Substitutions in a minibinder against a Schumannella methyltransferase

A phenylalanine on one of the target's strands presents its ring to the binder, in a site that mixes hydrophobic and polar strand residues with a loop arginine. The target is a methyltransferase from Schumannella, possibly just one domain of it, and a 69-residue minibinder meets it with two helices. Every structure and outcome here is computed, with no binding measurements behind it.

Target sequence: MSQLPLPLRSSGVIWSRVEPGFHVGSRGGDFLGYVERQSDGSYRAHDLRSQTVGDFADLHSATRAVEALECARPTEGAS

Starting binder: PSPNQRVIVNLRRIVLKFEEIKEEDPEAFREHIEALLNFGRNLRRELTDPREIREIDEIIEMMEELLAQ

Predicted complex (target, then binder):
Amino acid sequence: MSQLPLPLRSSGVIWSRVEPGFHVGSRGGDFLGYVERQSDGSYRAHDLRSQTVGDFADLHSATRAVEALECARPTEGAS
Amino acid sequence: PSPNQRVIVNLRRIVLKFEEIKEEDPEAFREHIEALLNFGRNLRRELTDPREIREIDEIIEMMEELLAQ
Repeated sequence: MSQLPLPLRSSGVIWSRVEPGFHVGSRGGDFLGYVERQSDGSYRAHDLRSQTVGDFADLHSATRAVEALECARPTEGAS
Repeated sequence: PSPNQRVIVNLRRIVLKFEEIKEEDPEAFREHIEALLNFGRNLRRELTDPREIREIDEIIEMMEELLAQ
């Protein structure tokens, strides 16, 4: 099984902790968003436009939410 | 502040945090900065406010300098 915390099995997705409680995600030259730990210990996920996508109990759930929004968001092509 | 201003402020904060840790993981740093630079350039194309354009240009230059070594 993968040793990486990549829940979507998407090649090229990387998450880096730039400081305790702050993580940035990118995939193949595309900025996905970031996750910031809150004072209560929850993790707040943000998309590339800094919109809050949710608060999660752990980092894994927060990173999955950012990755899932990227997959769902590209459907704006319907306009 | 406008939605664009919030995005610009957060982008600057993220780039500054990466600047502090460049030497810790240069390969990951470079991949992230390249992604942020692409995002910054795309955002710039959407901006019409001269103040926001100046701010994003500063951040773009910062990212380009970080990549140039």

Substitutions are always in the binder, and each trial begins from the running best.

1. Val7Glu with Lys17Val scores far below the starting design. On helix 1, Glu7 adds a salt bridge to target Arg49, while Val17 stays against target Val18 and Glu19 but cannot pair with the latter's charge. Losing the lysine may be the cost, though either substitution could contribute.

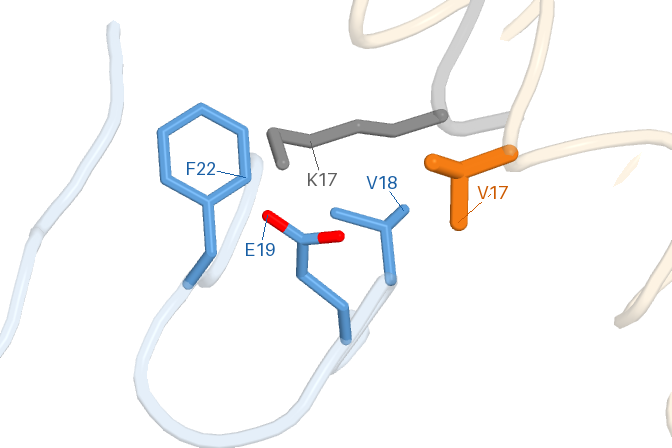
Lys17Val beside target Val18, Glu19 and Phe22, with the old side chain gray, the new one orange and target residues blue. Here and below, any dashes link polar atoms that lie close in one sampled model; some don't hold up in repeat predictions, and the text doesn't count them.

2. Ala35Gly is predicted to be harmless but no improvement, and is not kept. The helix 2 alanine rests on target Gly29, Asp30 and Phe31. Glycine exchanges that packing for a backbone hydrogen bond to Gly29, plausibly an even trade.

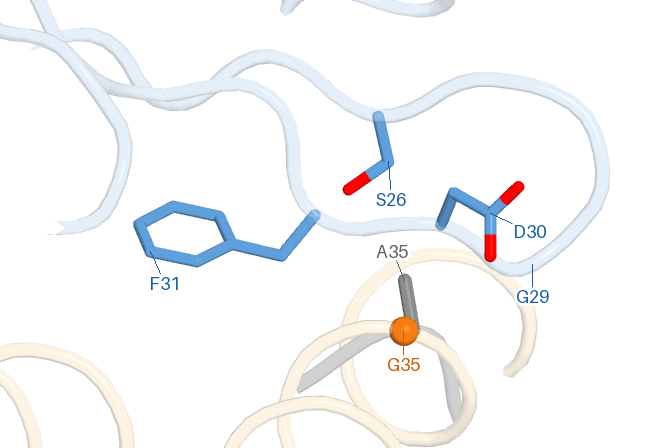
Ala35Gly with target Ser26, Gly29, Asp30 and Phe31.

3. Arg13His with Ala35Tyr is computed to be strongly unfavorable. Beforehand, Arg13 only grazes target Glu36, and Ala35 lies against target Gly29 through Phe31. The variant cannot be placed reliably, so its contacts are unknown, but a tyrosine may be too large for the alanine's space.

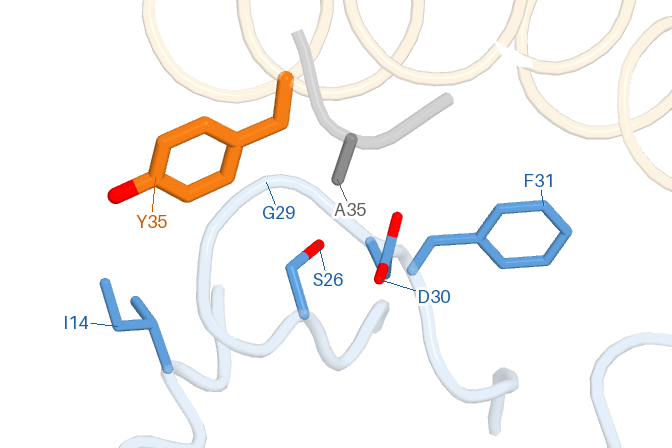
Ala35Tyr with target Ile14, Ser26, Gly29, Asp30 and Phe31.

4. Phe18Leu with Ala28Leu scores about level with the running best, which stays. Leu18 holds on to target Val18 but loses Val24, while Leu28 settles against target Ile14, which alanine hardly reaches. One hydrophobic contact may offset the other.

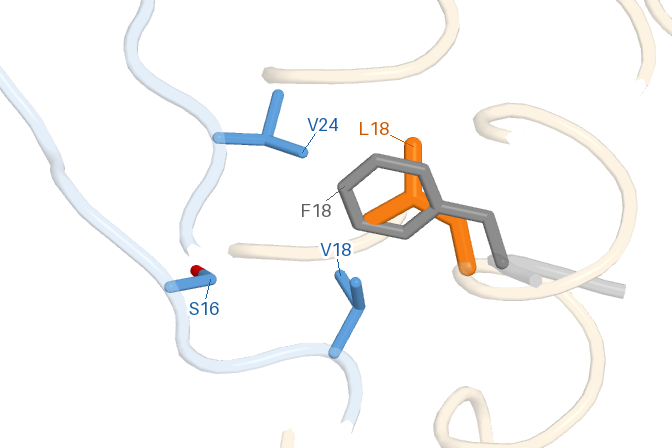
Phe18Leu with target Ser16, Val18 and Val24.

5. Phe18Trp with Glu46Ala underperforms in silico. The larger ring keeps target Val18 but swaps Val24 for the polar Ser16, and Ala46 gives up a salt bridge to target Arg49. Poorer hydrophobic matching, the missing charge pair or both could be responsible.

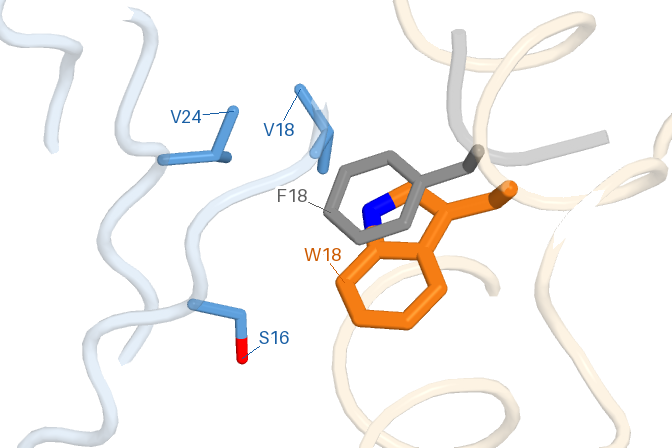
Phe18Trp with target Ser16, Val18 and Val24.

6. Leu43Phe is predicted to be helpful and becomes the running best. On helix 2, the leucine has no lasting target contact, and phenylalanine only brushes target Arg49. Binder Asn10 also gains packing against target Tyr34. The benefit may be indirect, since the ring's own contact explains little.

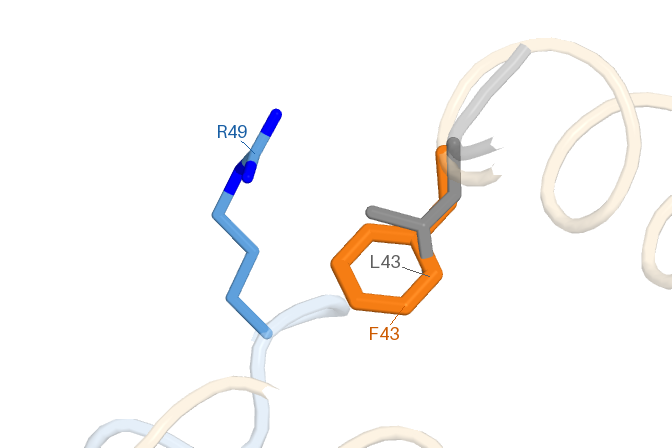
Leu43Phe near target Arg49.

7. Phe43Glu with Glu46Gly is computed to be neutral and is not carried forward. The salt bridge to target Arg49 disappears from position 46 and reappears at Glu43. Being about one helical turn apart, both positions can evidently offer a carboxylate to the same arginine.

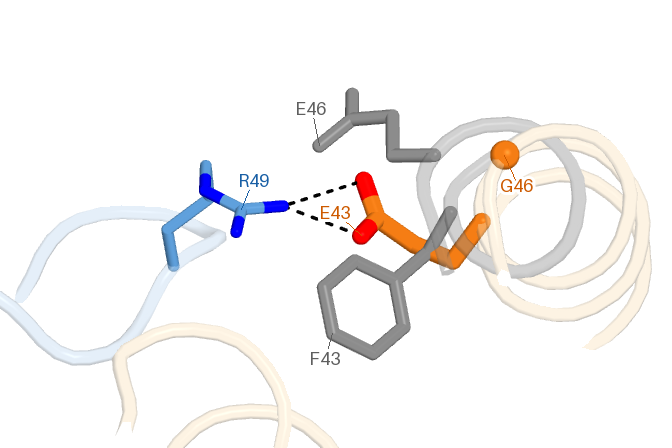
Phe43Glu and Glu46Gly near target Arg49.

8. Lys17Ile with Glu46Arg scores far below the running best. Isoleucine adds packing on target Phe22, but the salt bridges to target Glu19 and Arg49 both vanish, and Arg46 finds no steady partner. Losing the lysine and bringing a positive charge toward Arg49 are both plausible costs.

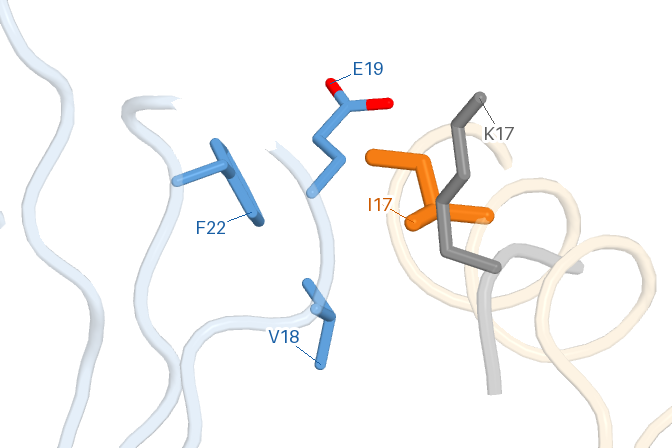
Lys17Ile with target Val18, Glu19 and Phe22.

9. Leu36His is predicted to be harmful. Both side chains lie against target Phe31 from helix 2, so the contact survives while its chemistry changes. The aromatic ring probably suits a nonpolar leucine better than an imidazole, whose nitrogens need hydrogen-bond partners when shielded from water.

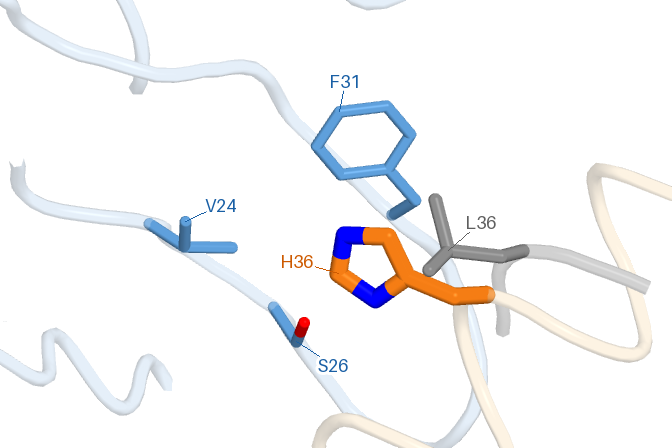
Leu36His with target Val24, Ser26 and Phe31.

10. Asp25Gln with Glu31Ile outperforms the running best in silico, and both are carried forward alongside Phe43. In the binder's loop, the longer Gln25 hydrogen-bonds to the backbone of target Arg17, where aspartate has no steady contact. Ile31 loses the glutamate's hydrogen bond to the backbone of target Gly28 and only skims target Ile14. Elsewhere, binder His32 gains packing on target Val24 and binder Asn38 bonds to target Asp30, while helix 1 loses some packing on target Tyr34 and Phe22. The loop's new bond is an attractive explanation, but neither substitution is tested alone.

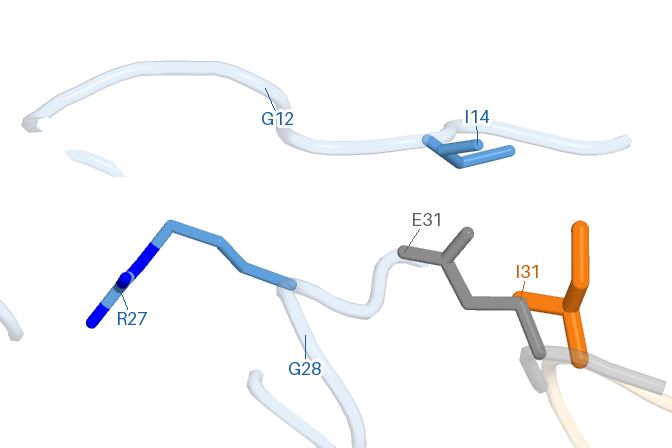
Glu31Ile with target Gly12, Ile14, Arg27 and Gly28.

11. Glu34Asp with Ala35Asp is computed to be very unfavorable. Asp34 loses a faint contact with target Gly29. Asp35 adds packing on target Ser26 and a hydrogen bond to the Gly29 backbone, while binder Asn38 loses its bond to target Asp30. Confining a carboxylate beside that acidic residue probably costs more than the new contacts return.

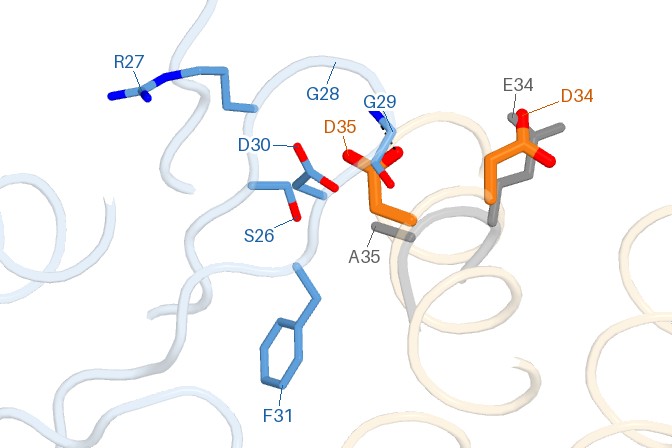
Ala35Asp and Glu34Asp along target Ser26 through Phe31.

12. Arg13His, now alone, scores below the running best. In that design, the helix 1 arginine forms a salt bridge with target Glu36. Histidine instead leans on target Phe22, which binder Lys17 stops touching. A shorter, mostly neutral side chain seems a poor replacement for the charge pair.

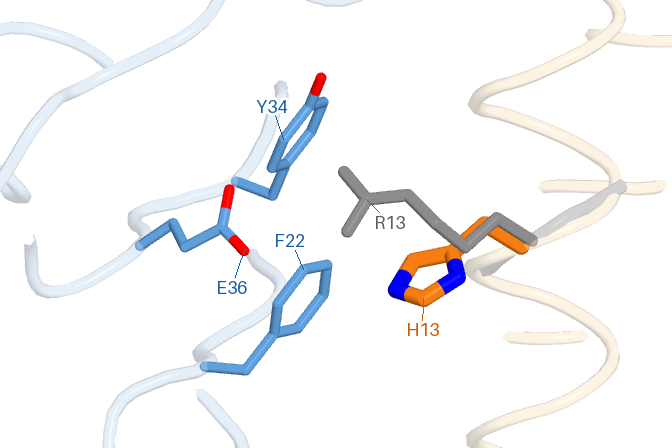
Arg13His with target Phe22, Tyr34 and Glu36.

13. His32Met with Phe39Leu underperforms by a wide margin in silico. Methionine still covers target Val24, Gly25 and Ser26, but loses Ile14 and the histidine's hydrogen bonds to Ser16 and Ser26. Leu39 keeps both of the phenylalanine's partners, target Phe31 and Leu48. The contacts point toward position 32, although the smaller side chain at 39 may also matter.

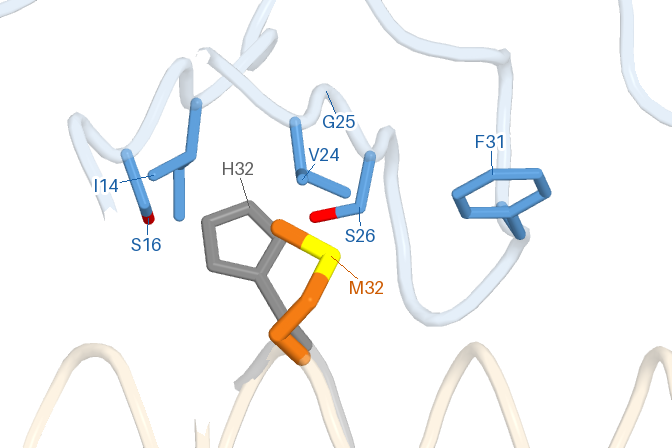
His32Met with target Ile14, Ser16, Val24, Gly25, Ser26 and Phe31.

14. Phe43Ser with Glu46Asn leaves the prediction essentially unchanged, and neither is kept. Both positions lose contact with target Arg49, including the salt bridge, and binder Asn38 loses its bond to target Asp30. These interactions appear dispensable here, and the contacts do not explain why Phe43 can go after its earlier benefit.

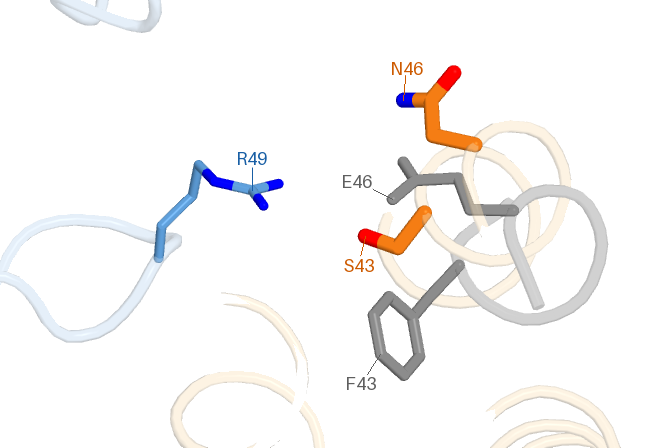
Glu46Asn and Phe43Ser near target Arg49.

15. Arg6Glu with Leu36Trp is predicted to be very harmful. Glu6 retains little of the arginine's contact with target Ser50. Trp36 reaches target Val24 as well as Phe31, and packing increases elsewhere, but binder Gln25 loses its backbone partner, target Arg17. The bulky indole may shift the binder's seating, though the charge reversal could also be at fault.

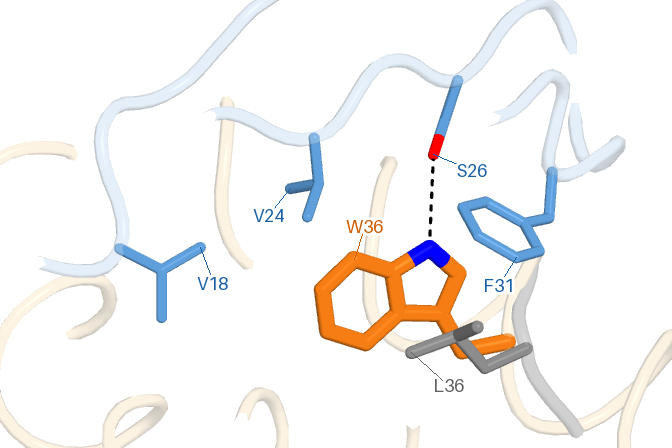
Leu36Trp with target Val18, Val24, Ser26 and Phe31.

16. Arg13Glu with Ala35Asn is computed to be unfavorable. Glu13 forfeits the salt bridge to target Glu36, whose charge it now shares. Asn35 hydrogen-bonds to target Ser26 and the Gly28 backbone, while binder Asn38 loses target Asp30. The added polar contacts apparently do not cover the losses.

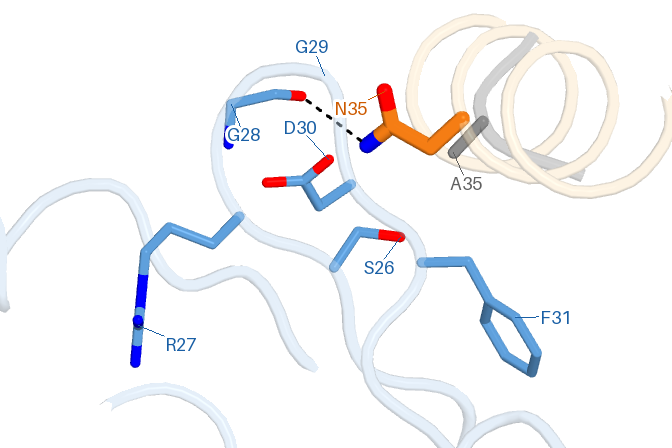
Ala35Asn along target Ser26 through Phe31.

17. Lys17Arg scores far below the running best. Arginine preserves the salt bridge to target Glu19 but packs against Val18 in place of Phe22, and binder Gln25 and Asn38 lose their bonds to target Arg17 and Asp30. Positive charge alone is therefore not enough. The broad guanidinium group may fit less well than lysine's slender tip and disturb distant contacts.

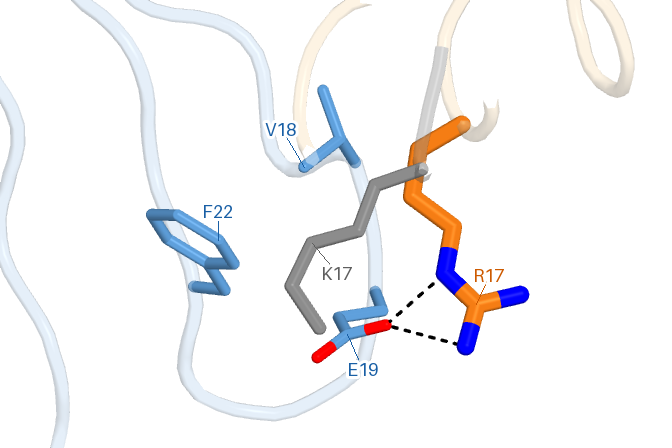
Lys17Arg with target Val18, Glu19 and Phe22.

18. Leu36Glu with Asn38Ser underperforms severely in silico. The new glutamate sits against target Phe31, and the short serine loses the hydrogen bonds to target Gly29 and Asp30. Helix 1 contacts rearrange, and binder Gln25 loses its bond too. A charge against the ring is a likely penalty, consistent with Leu36His, but the two effects are not separated.

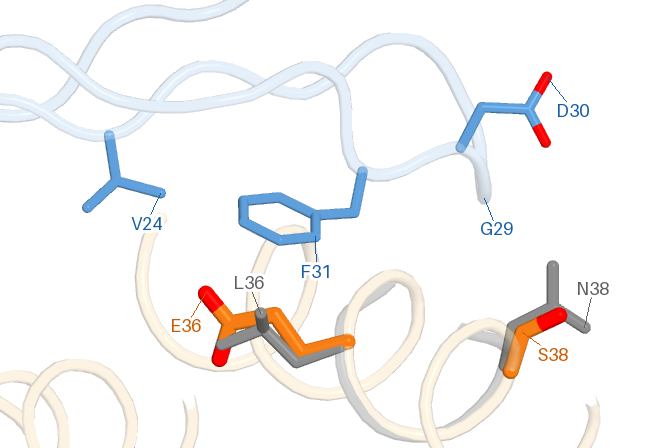
Leu36Glu and Asn38Ser with target Val24, Gly29, Asp30 and Phe31.

19. Phe18Val is predicted to be harmless, without displacing the running best. The valine keeps target Val24 and loses target Val18, while binder Ile14 gains packing on Val24, perhaps compensating. Binder Gln25 and Asn38 lose their bonds to target Arg17 and Asp30 here too, so those losses alone are unlikely to explain the Lys17Arg result.

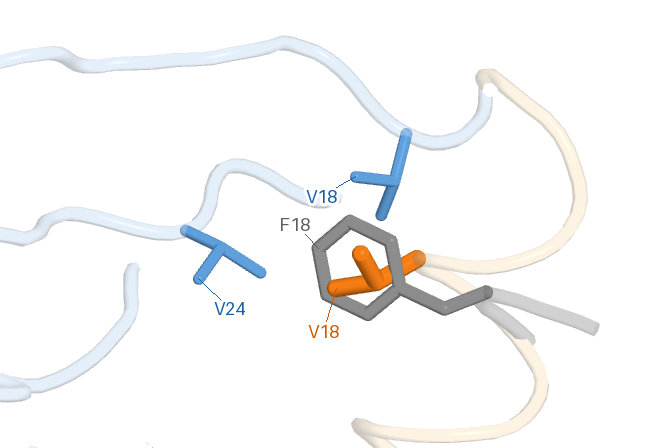
Phe18Val with target Val18 and Val24.

The overall best is the design from trial 10, which carries Asp25Gln, Glu31Ile and Leu43Phe. It scores far above the start, and its interface is predicted with confidence.

Final binder: PSPNQRVIVNLRRIVLKFEEIKEEQPEAFRIHIEALLNFGRNFRRELTDPREIREIDEIIEMMEELLAQ

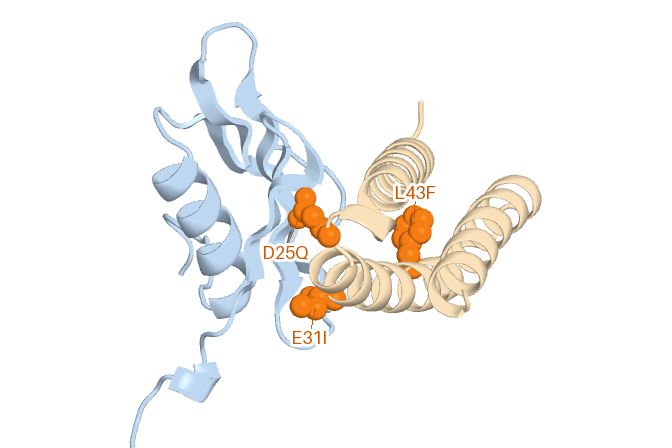
The final complex, with the target pale blue, the binder pale orange and side chains that differ from the start as orange spheres.

On helix 1, the predictions favor lysine specifically at 17, against target Glu19 and Phe22, and arginine at 13, opposite target Glu36. Binder Ile14, Phe18 and Ile21 cover the hydrophobic strand residues, with valine tolerated at 18, as is leucine in a paired trial.

On helix 2, they favor a small residue at 35 and a medium-sized nonpolar one at 36, against target Phe31. They also favor keeping binder His32, which bonds to target Ser16 and Ser26, and binder Phe39, although these two are only tested together. Gln25 and Ile31 help as a pair, while positions 43 and 46 near target Arg49 accept several alternatives.

The predictions argue against replacing binder Lys17, even with arginine, removing the positive charge at 13, or putting a polar side chain at 36. Paired trials also cast doubt on anything larger than alanine at 35 and on tryptophan at 18 or 36. Extra contacts often accompany a poorer prediction at this site, so matching size and polarity appears to count for more than adding interactions.